The starting design was a helical minibinder of 92 residues, lying across the loops of a pentapeptide repeat protein from Acaryochloris.

Target: MKEVFISIPNISKGLLMMTNNKEVSPISGTNNLLSILLRGSETWNDWRIKNPTVPINLFKANLSNALLRGANFASADFRKAKLFRADLRATCLYRADLRGANLRGANLFGANLSGANLSGANLSNAMLYCANLGGANLRGTILDSANLMRANFSHGDLRNAILRNAKLQGTHFDGTRMLRTDLDEINLSKTQIDGVHLMDIDLNNSAMENAAITGFLIS

Starting binder: SERFRRAKRETVRFFRAIARVARERGERVDLAGFIREFLAAQAPSSSSSSEEDEELLAGADDDSLVDPEDLREVRNLDAGILQSRISAFRPR

Folding the sequences together gives this model.
């Protein structure tokens, strides 16, 4: 098994600043968490099992390009974290706080984001294939060109979200709020809307006047 | 919930189709490993291991469980999209 690579370009600077001692975080602070993550997601998950009450503070952490597949980040604080092109496949982000996070190009294939707060996050070009976003707060989230095929947004809040050029085949929107959701340039050809679930969604959004979505609901 | 359990089963079923196509293309596949991680991610508590999850995992390498309609869908994916899905199942 290869060591998981985590891109931490600022960890050395953090350690150097911590040598001042008077202003450094406790040993359980963000830099300590990053050192555990550097050892790989299996080590991280074992540590979480042994330390279930330790809050996971990754606020503004730089995890761009990090290899985090399978890591348990339930309830973690990722506000304004840099997760550009991070490998988050099959991660647990259940009820994680991702407000303002940069997830551009991140790979979230099969991730659990149910109940997560993604308000104002940037998920442009993210891979969300088969991701679970049930009950997630996606208000004002940028999902431009994201791959959402077979994702689950059931009971999510997509108000003011931007989904231009997103791929939606097989995506579940049951009970989803979509008021003022930007769906411009979505290709919803007849073959690409097969399996889209639109039951109980809020259709009071001019972008949802696309006839291909309406045609799916009829059939 | 029942909808959640159905979505989980359908997703694992679909993973089998992707893995089947990957094997046909000569790719190395650890579907059981990925399913284990996926199922663990869906259970946010450390104690939630279910009999259903164990059955889904046990069926990971059973090609008879591949749904023909899922297989048809996977074979119709754009080549770049398909490759990114196949890479998800590479051994760690």
């Amino acid at each position: 098994m290869k060591e998981v690579f985590i891109s931490i370009p600022n960890i050395s600077k953090g350690l150097l600043m911590m040598t001042n001692n008077k202003e450094v975080s406790p040993i359980s602070g963000t830099n300590n968490l990053l050192s555990i993550l550097l050892r790989g997601s299996e080590t991280w998950n074992d540590w979480r099992i042994k330390n279930p009450t330790v809050p996971i503070n990754l606020f503004k952490a730089n995890l761009s390009n990090a290899l985090l597949r399978g890591a348990n980040f339930a309830s973690a604080d990722f506000r304004k974290a840099k997760l550009f092109r991070a490998d988050l496949r099959a991660t647990c982000l259940y009820r994680a706080d991702l407000r303002g996070a940069n997830l551009r190009g991140a790979n979230l294939f099969g991730a659990n984001l149910s109940g997560a707060n993604l308000s104002g996050a940037n998920l442009s070009n993210a891979m969300l294939y088969c991701a679970n976003l049930g009950g997630a707060n996606l208000r004002g989230t940028i999902l431009d060109s994201a791959n959402l095929m077979r994702a689950n947004f059931s009971h999510g809040d997509l108000r003011n979200a931007i989904l231009r050029n997103a791929k939606l085949q097989g995506t579940h929107f049951d009970g989803t709020r979509m008021l003022r959701t930007d769906l411009d340039e979505i290709n919803l050809s007849k073959t690409q809307i097969d399996g889209v679930h639109l039951m109980d969604i809020d259709l009071n959004n001019s972008a949802m006047e696309n006839a291909a979505i309406t045609g799916f609901l009829i059939s | 919930s029942e909808r959640f359990r159905r979505a989980k089963r359908e997703t694992v079923r679909f993973f089998r189709a992707i893995a089947r196509v990957a094997r046909e293309r000569g790719e190395r596949v650890d579907l059981a490993g990925f399913i284990r991680e996926f199922l663990a991610a869906q259970a946010p508590s450390s104690s939630s291991s279910s009999e259903e999850d164990e059955e889904l995992l046990a069926g990971a390498d059973d090609d008879s469980l591949v749904d023909p309609e899922d297989l048809r869908e996977v074979r119709n994916l754009d080549a770049g999209i398909l490759q990114s899905r196949i890479s998800a199942f590479r051994p760690r």

All structures and outcomes here were computed, so each verdict reflects a predicted interface rather than a measured affinity.

The binder's Phe15, Phe34, Ala88 and Phe89 gathered around target Phe109, while binder Phe14 and Phe38 rested on target Tyr129 and Gly110, respectively. Salt bridges accompanied this hydrophobic core, joining binder Arg3 to target Asp174, binder Glu37 to target Arg69, and binder Asp70 and Glu73 to target Arg150. This was the initial working design, the parent against which each variant was judged.

The first variant, F34M with A88Y, was a poorer predicted binder. It could not be placed reliably on the target, so no new contacts explained the result, although both original residues had touched target Phe109.

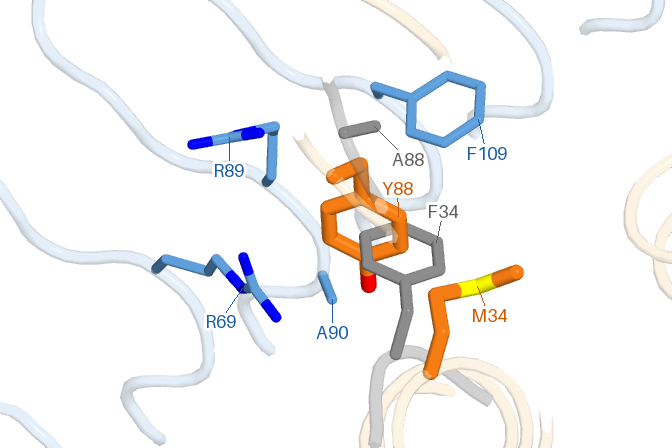
F34M and A88Y near target Arg69, Arg89, Ala90 and Phe109, with old side chains gray, new ones orange and target residues blue. The close-ups each come from a single predicted structure, whose polar contacts are dashed; only those that persist from model to model count as bonds in the text.

A7I with S84E was predicted to stabilize the complex. Binder Ala7 had lacked a lasting contact, whereas isoleucine reached target Asn152 and His172. Binder Glu84 lay against target Met127, which serine had only grazed. Either longer side chain may have added useful packing, and both entered the working design.

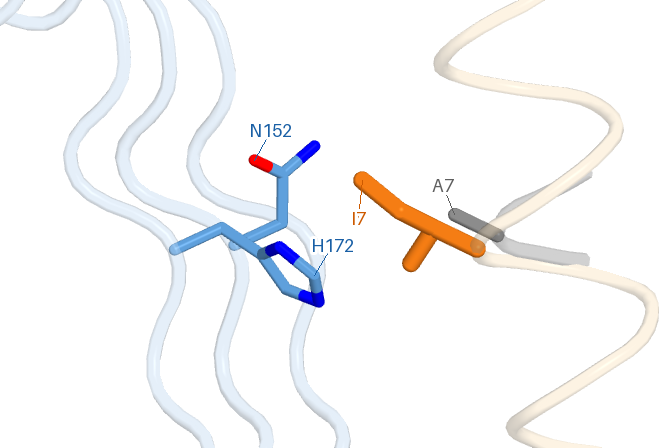
A7I beside target Asn152 and His172.

Q42M with R85K was predicted to be strongly deleterious. Binder Gln42 had touched target Asn112 and hydrogen-bonded to Asn132, while binder Arg85 had leaned on target Phe109 and Tyr129. Losing the glutamine amide may have mattered, but the variant's placement was too uncertain to tell.

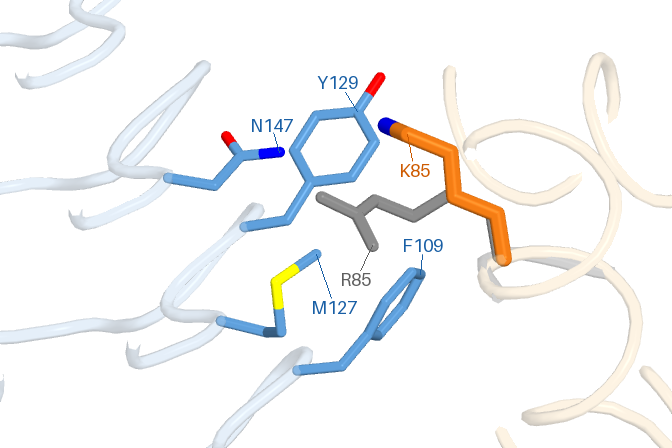
R85K, overlaid on the earlier design's pose, with target Phe109, Met127, Tyr129 and Asn147.

Combining D70Q and I81T was expected to reduce affinity sharply. The changes removed the charge that paired with target Arg150 and shortened the side chain lying on target Lys167. Without a dependable model of the complex, the cause remained open.

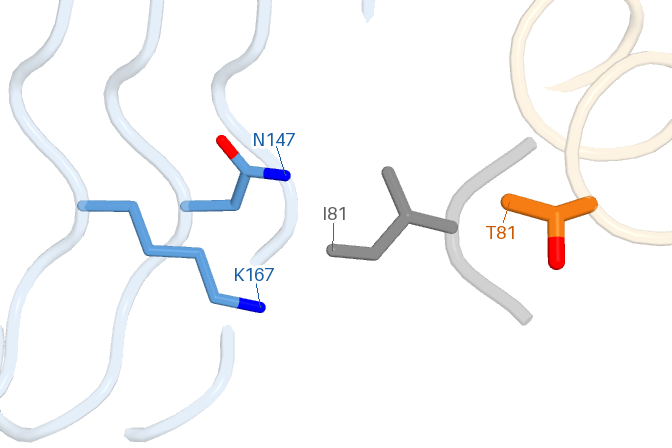
I81T, overlaid on the earlier design's pose, with target Asn147 and Lys167.

R85G with R90V gave a much better predicted binder and became the working design. Binder Arg85 had rested on target Phe109 and Tyr129, whereas glycine only brushed Phe109. Binder Val90 kept the backbone hydrogen bond to target Arg69. No new contact explained the gain, but removing two positive charges near target Arg69 and Arg89 may have eased repulsion.

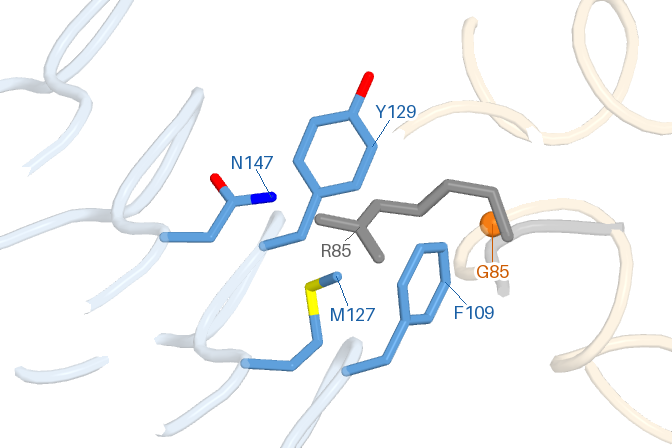
R85G with target Phe109, Met127, Tyr129 and Asn147.

L77I with A88W was predicted to destabilize the complex greatly. Binder residue 77 lost its packing on target Met149. At binder position 88, tryptophan touched Arg89, Asn107, Phe109, Met127 and Tyr129 on the target, but alanine's backbone hydrogen bonds to target Arg69 and Arg89 disappeared. The large ring perhaps held the backbone away.

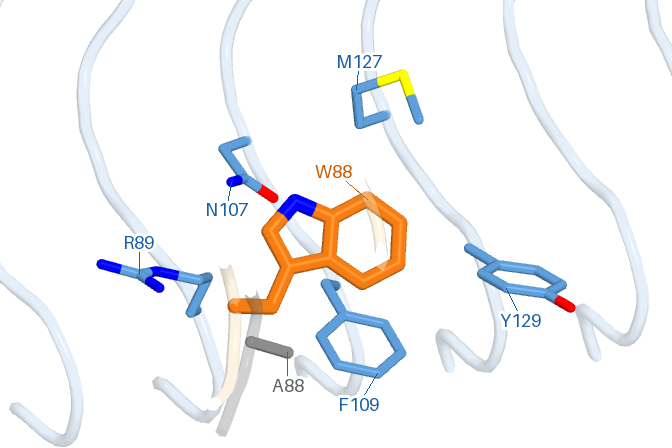
A88W among target Arg89, Asn107, Phe109, Met127 and Tyr129.

The pair F34W and F89D was predicted to be deleterious. Binder Trp34 retained the old contacts and added target Arg69 and Arg89, but binder Asp89 lost phenylalanine's hold on target Phe109. Replacing a core ring with a charge was a plausible cost, though contacts also shifted elsewhere.

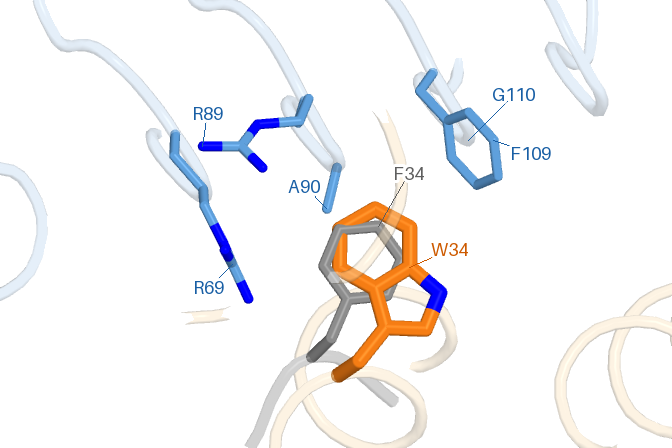
F34W with target Arg69, Arg89, Ala90 and Phe109.

R3E with I81D was expected to enhance affinity, and both were carried forward. Binder Asp81 gave up isoleucine's contact with target Tyr129 but formed a salt bridge to target Lys167. Binder Glu3 kept a hydrogen bond to target His155 and added one to Ser154, although it now faced a like charge in target Asp174, formerly a salt-bridge partner. The new polar interactions apparently outweighed the losses.

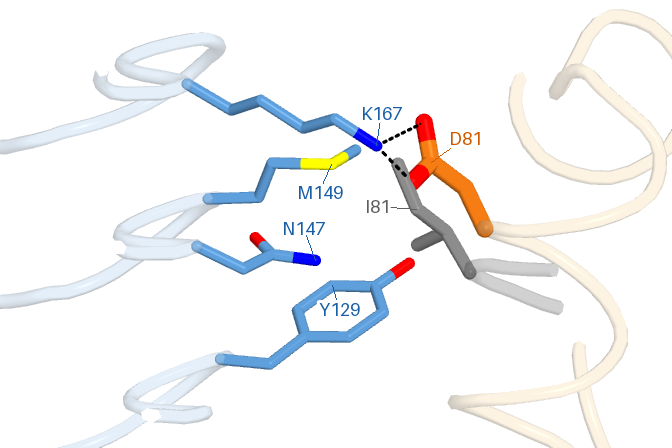
I81D with target Tyr129, Asn147, Met149 and Lys167.

P44M with R92L made a poorer predicted binder. Binder Met44 touched target Cys92 and Tyr94, as proline had. Binder Leu92 removed a like charge beside target Arg69 but lost a hydrogen bond to that residue's backbone. These contacts did not clearly explain the decline.

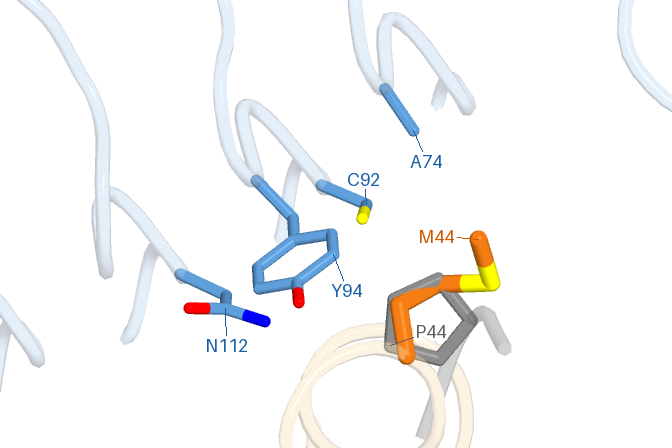
P44M near target Ala74, Cys92, Tyr94 and Asn112.

Together, A88Y and V90D were expected to reduce affinity substantially. Both positions kept their backbone hydrogen bonds, and tyrosine additionally reached target Asn107 and Met127. However, binder Asp81 left target Met149, and binder Glu84 lost a hydrogen bond to target Asn147, suggesting that the added bulk displaced their helix.

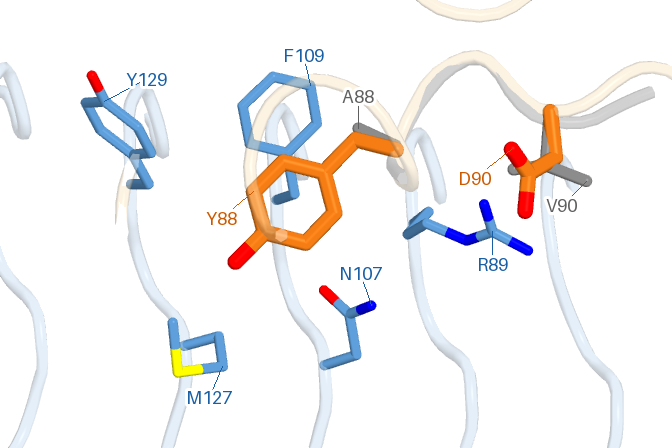
A88Y and V90D with target Arg89, Asn107, Phe109 and Met127.

I7W with D81I was predicted to destabilize the complex. Binder Trp7 extended beyond target His172 to Cys130, Asn132 and their neighbors, while binder Ile81 forfeited the salt bridge to target Lys167. Hydrogen bonds to target Ser154 and Arg89 also vanished. The broader packing seemingly could not repay these polar losses.

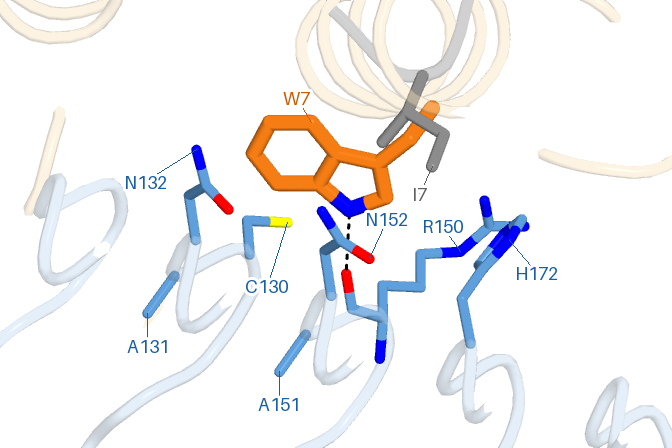
I7W among target Cys130, Asn132, Arg150, Asn152 and His172.

P44A with R92S was predicted to be neutral, and the working design stayed as it was. Binder Ala44 kept target Tyr94 but lost Cys92, and binder Ser92 released target Arg69. Meanwhile, binder Ser45 gained packing on target Tyr94 and hydrogen bonds to Asn112 and Ser114, which may have compensated.

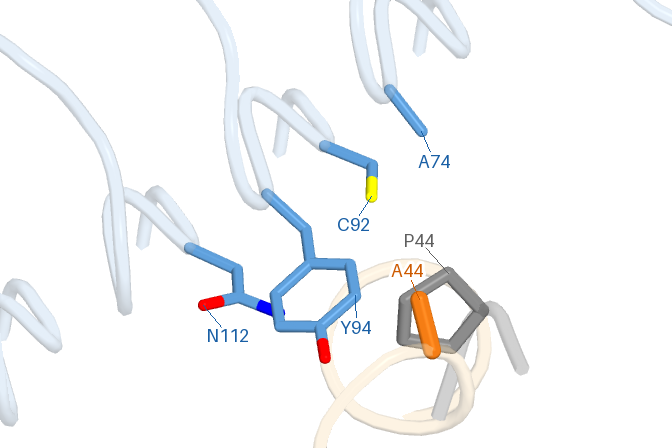
P44A near target Ala74, Cys92, Tyr94 and Asn112.

F34V with Q42S produced a far poorer predicted binder. Binder Val34 no longer reached target Ala90 or Phe109, and binder Ser42 lost the hydrogen bond to target Asn132 and most of its contact with Asn112. Each change kept its general chemical character, so insufficient reach was a likely problem.

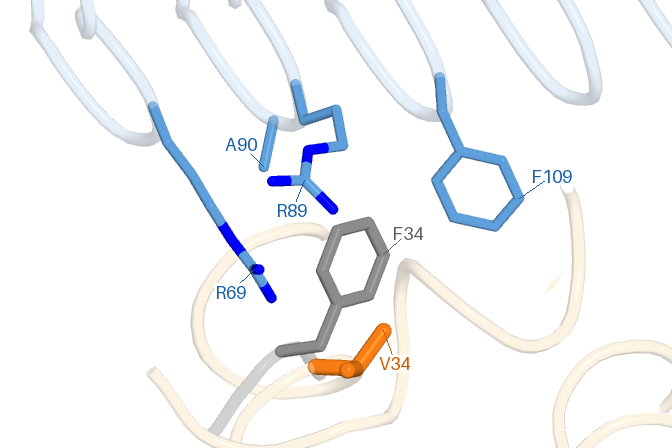
F34V with target Arg69, Arg89, Ala90 and Phe109.

The variant carrying F38N and S45I was predicted to be severely deleterious. Binder Asn38 hydrogen-bonded to the backbone of target Gly110, where phenylalanine had lain, and binder Ile45 gained a contact with target Tyr94. Glycine leaves backbone exposed for a flat ring to cover, and the new contacts probably could not replace that cover.

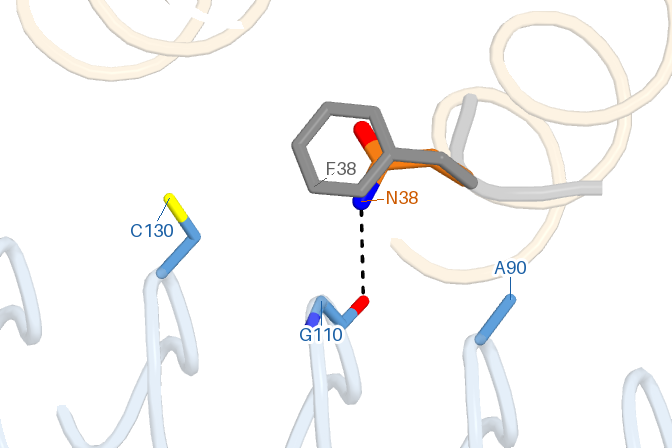
F38N beside target Ala90, Gly110 and Cys130.

G85P with F89L was predicted to destabilize the complex markedly. Binder Leu89 still touched target Phe109 and added contacts with Met127 and Arg89, while binder Pro85 lost glycine's faint contacts. Proline lacks the backbone amide hydrogen that supports a helix, and distortion could explain why binder Asp81 and Glu84 parted from target Met149 and Asn147.

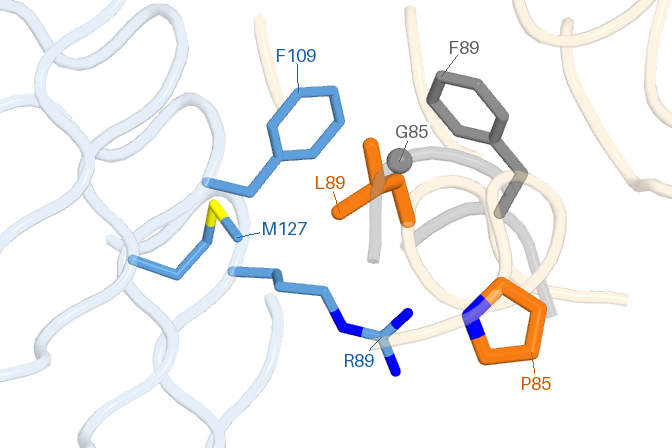
G85P and F89L with target Arg89, Phe109 and Met127, the old binder overlaid on the new pose.

I7Y with F34L was expected to reduce affinity. Binder Tyr7 traded target His172 for Cys130, Asn132 and Asn152, while binder Leu34 kept target Phe109 but lost Ala90. The backbone hydrogen bond of binder Ala88 moved from target Arg89 to Arg69, suggesting a shift in how the binder sat.

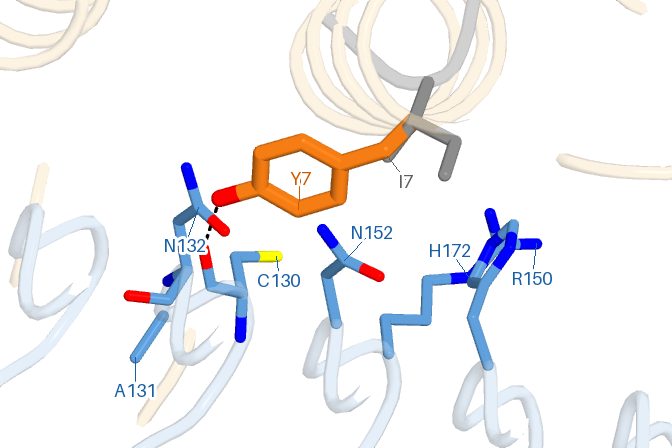
I7Y among target Cys130, Asn132, Asn152 and His172.

P44S with A88M was a much poorer predicted binder. Binder Ser44 lost target Cys92, binder Met88 added packing on target Arg89 and Asn107, and binder Asp81 stopped packing against target Lys167. Since the neutral variant had also lost Cys92, bulk at position 88 was the likelier cause.

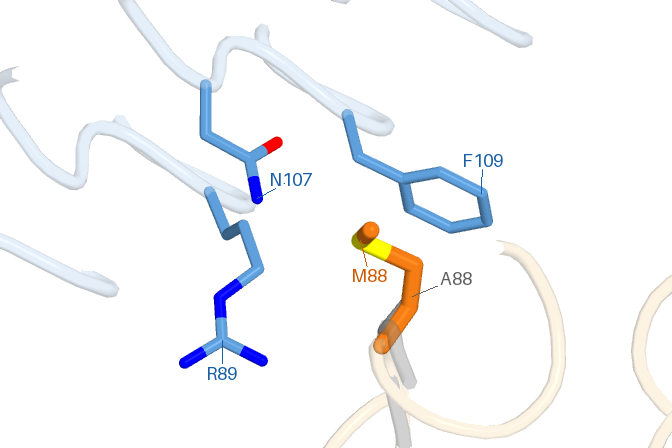
A88M with target Arg89, Asn107 and Phe109.

F15L with G33Y was predicted to be highly deleterious. Binder Leu15 kept target Phe109 but lost Cys130, and binder Tyr33, like glycine, merely skimmed target Arg69. Binder Phe89 also left target Phe109, so shrinking one core residue may have loosened its neighbors.

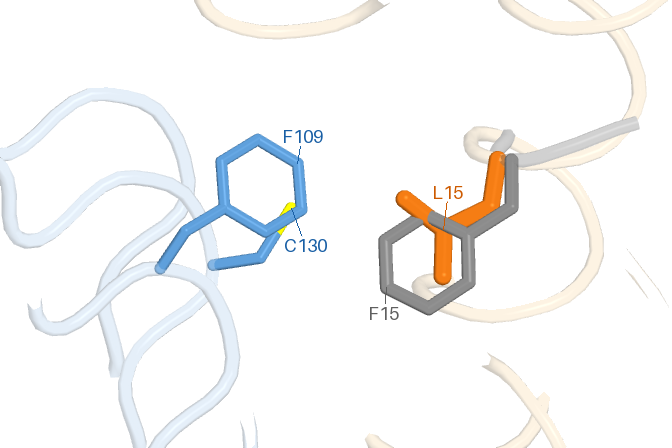
F15L beside target Phe109 and Cys130.

The best design overall carried R3E, A7I, I81D, S84E, R85G and R90V. It was a far better predicted binder than the starting design, with a confidently modelled interface.

Final binder: SEEFRRIKRETVRFFRAIARVARERGERVDLAGFIREFLAAQAPSSSSSSEEDEELLAGADDDSLVDPEDLREVRNLDAGDLQEGISAFVPR

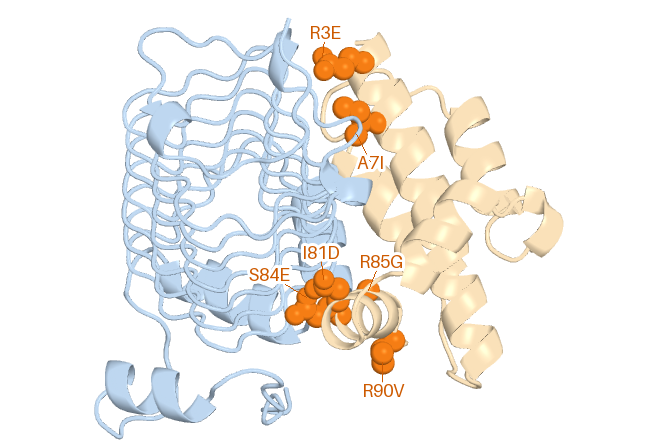
The whole final complex, with the target pale blue, the binder pale orange and side chains that differ from the start as orange spheres.

Taken together, the predictions favored an aromatic core: binder Phe15, Phe34 and Phe89 around target Phe109, binder Phe38 over target Gly110, and the untested binder Phe14 against target Tyr129. They preferred a small alanine at binder position 88 and a medium hydrophobic side chain, isoleucine, at position 7 beside target His172.

Around that core, they favored acidic binder residues facing the target's positive charges, with Glu37 at Arg69, Asp70 and Glu73 at Arg150, and Asp81 at Lys167. Binder Glu3, Gln42 and Glu84 supplied polar side chains long enough to form hydrogen bonds, and glycine and valine were preferred to the arginine pair at binder positions 85 and 90.

Because changes came in pairs, each single-position preference remained an inference. The predictions argued against bulk at binder position 88, large rings at 7, proline at 85 and replacement of the core phenylalanines, even when the substitute touched more of the target.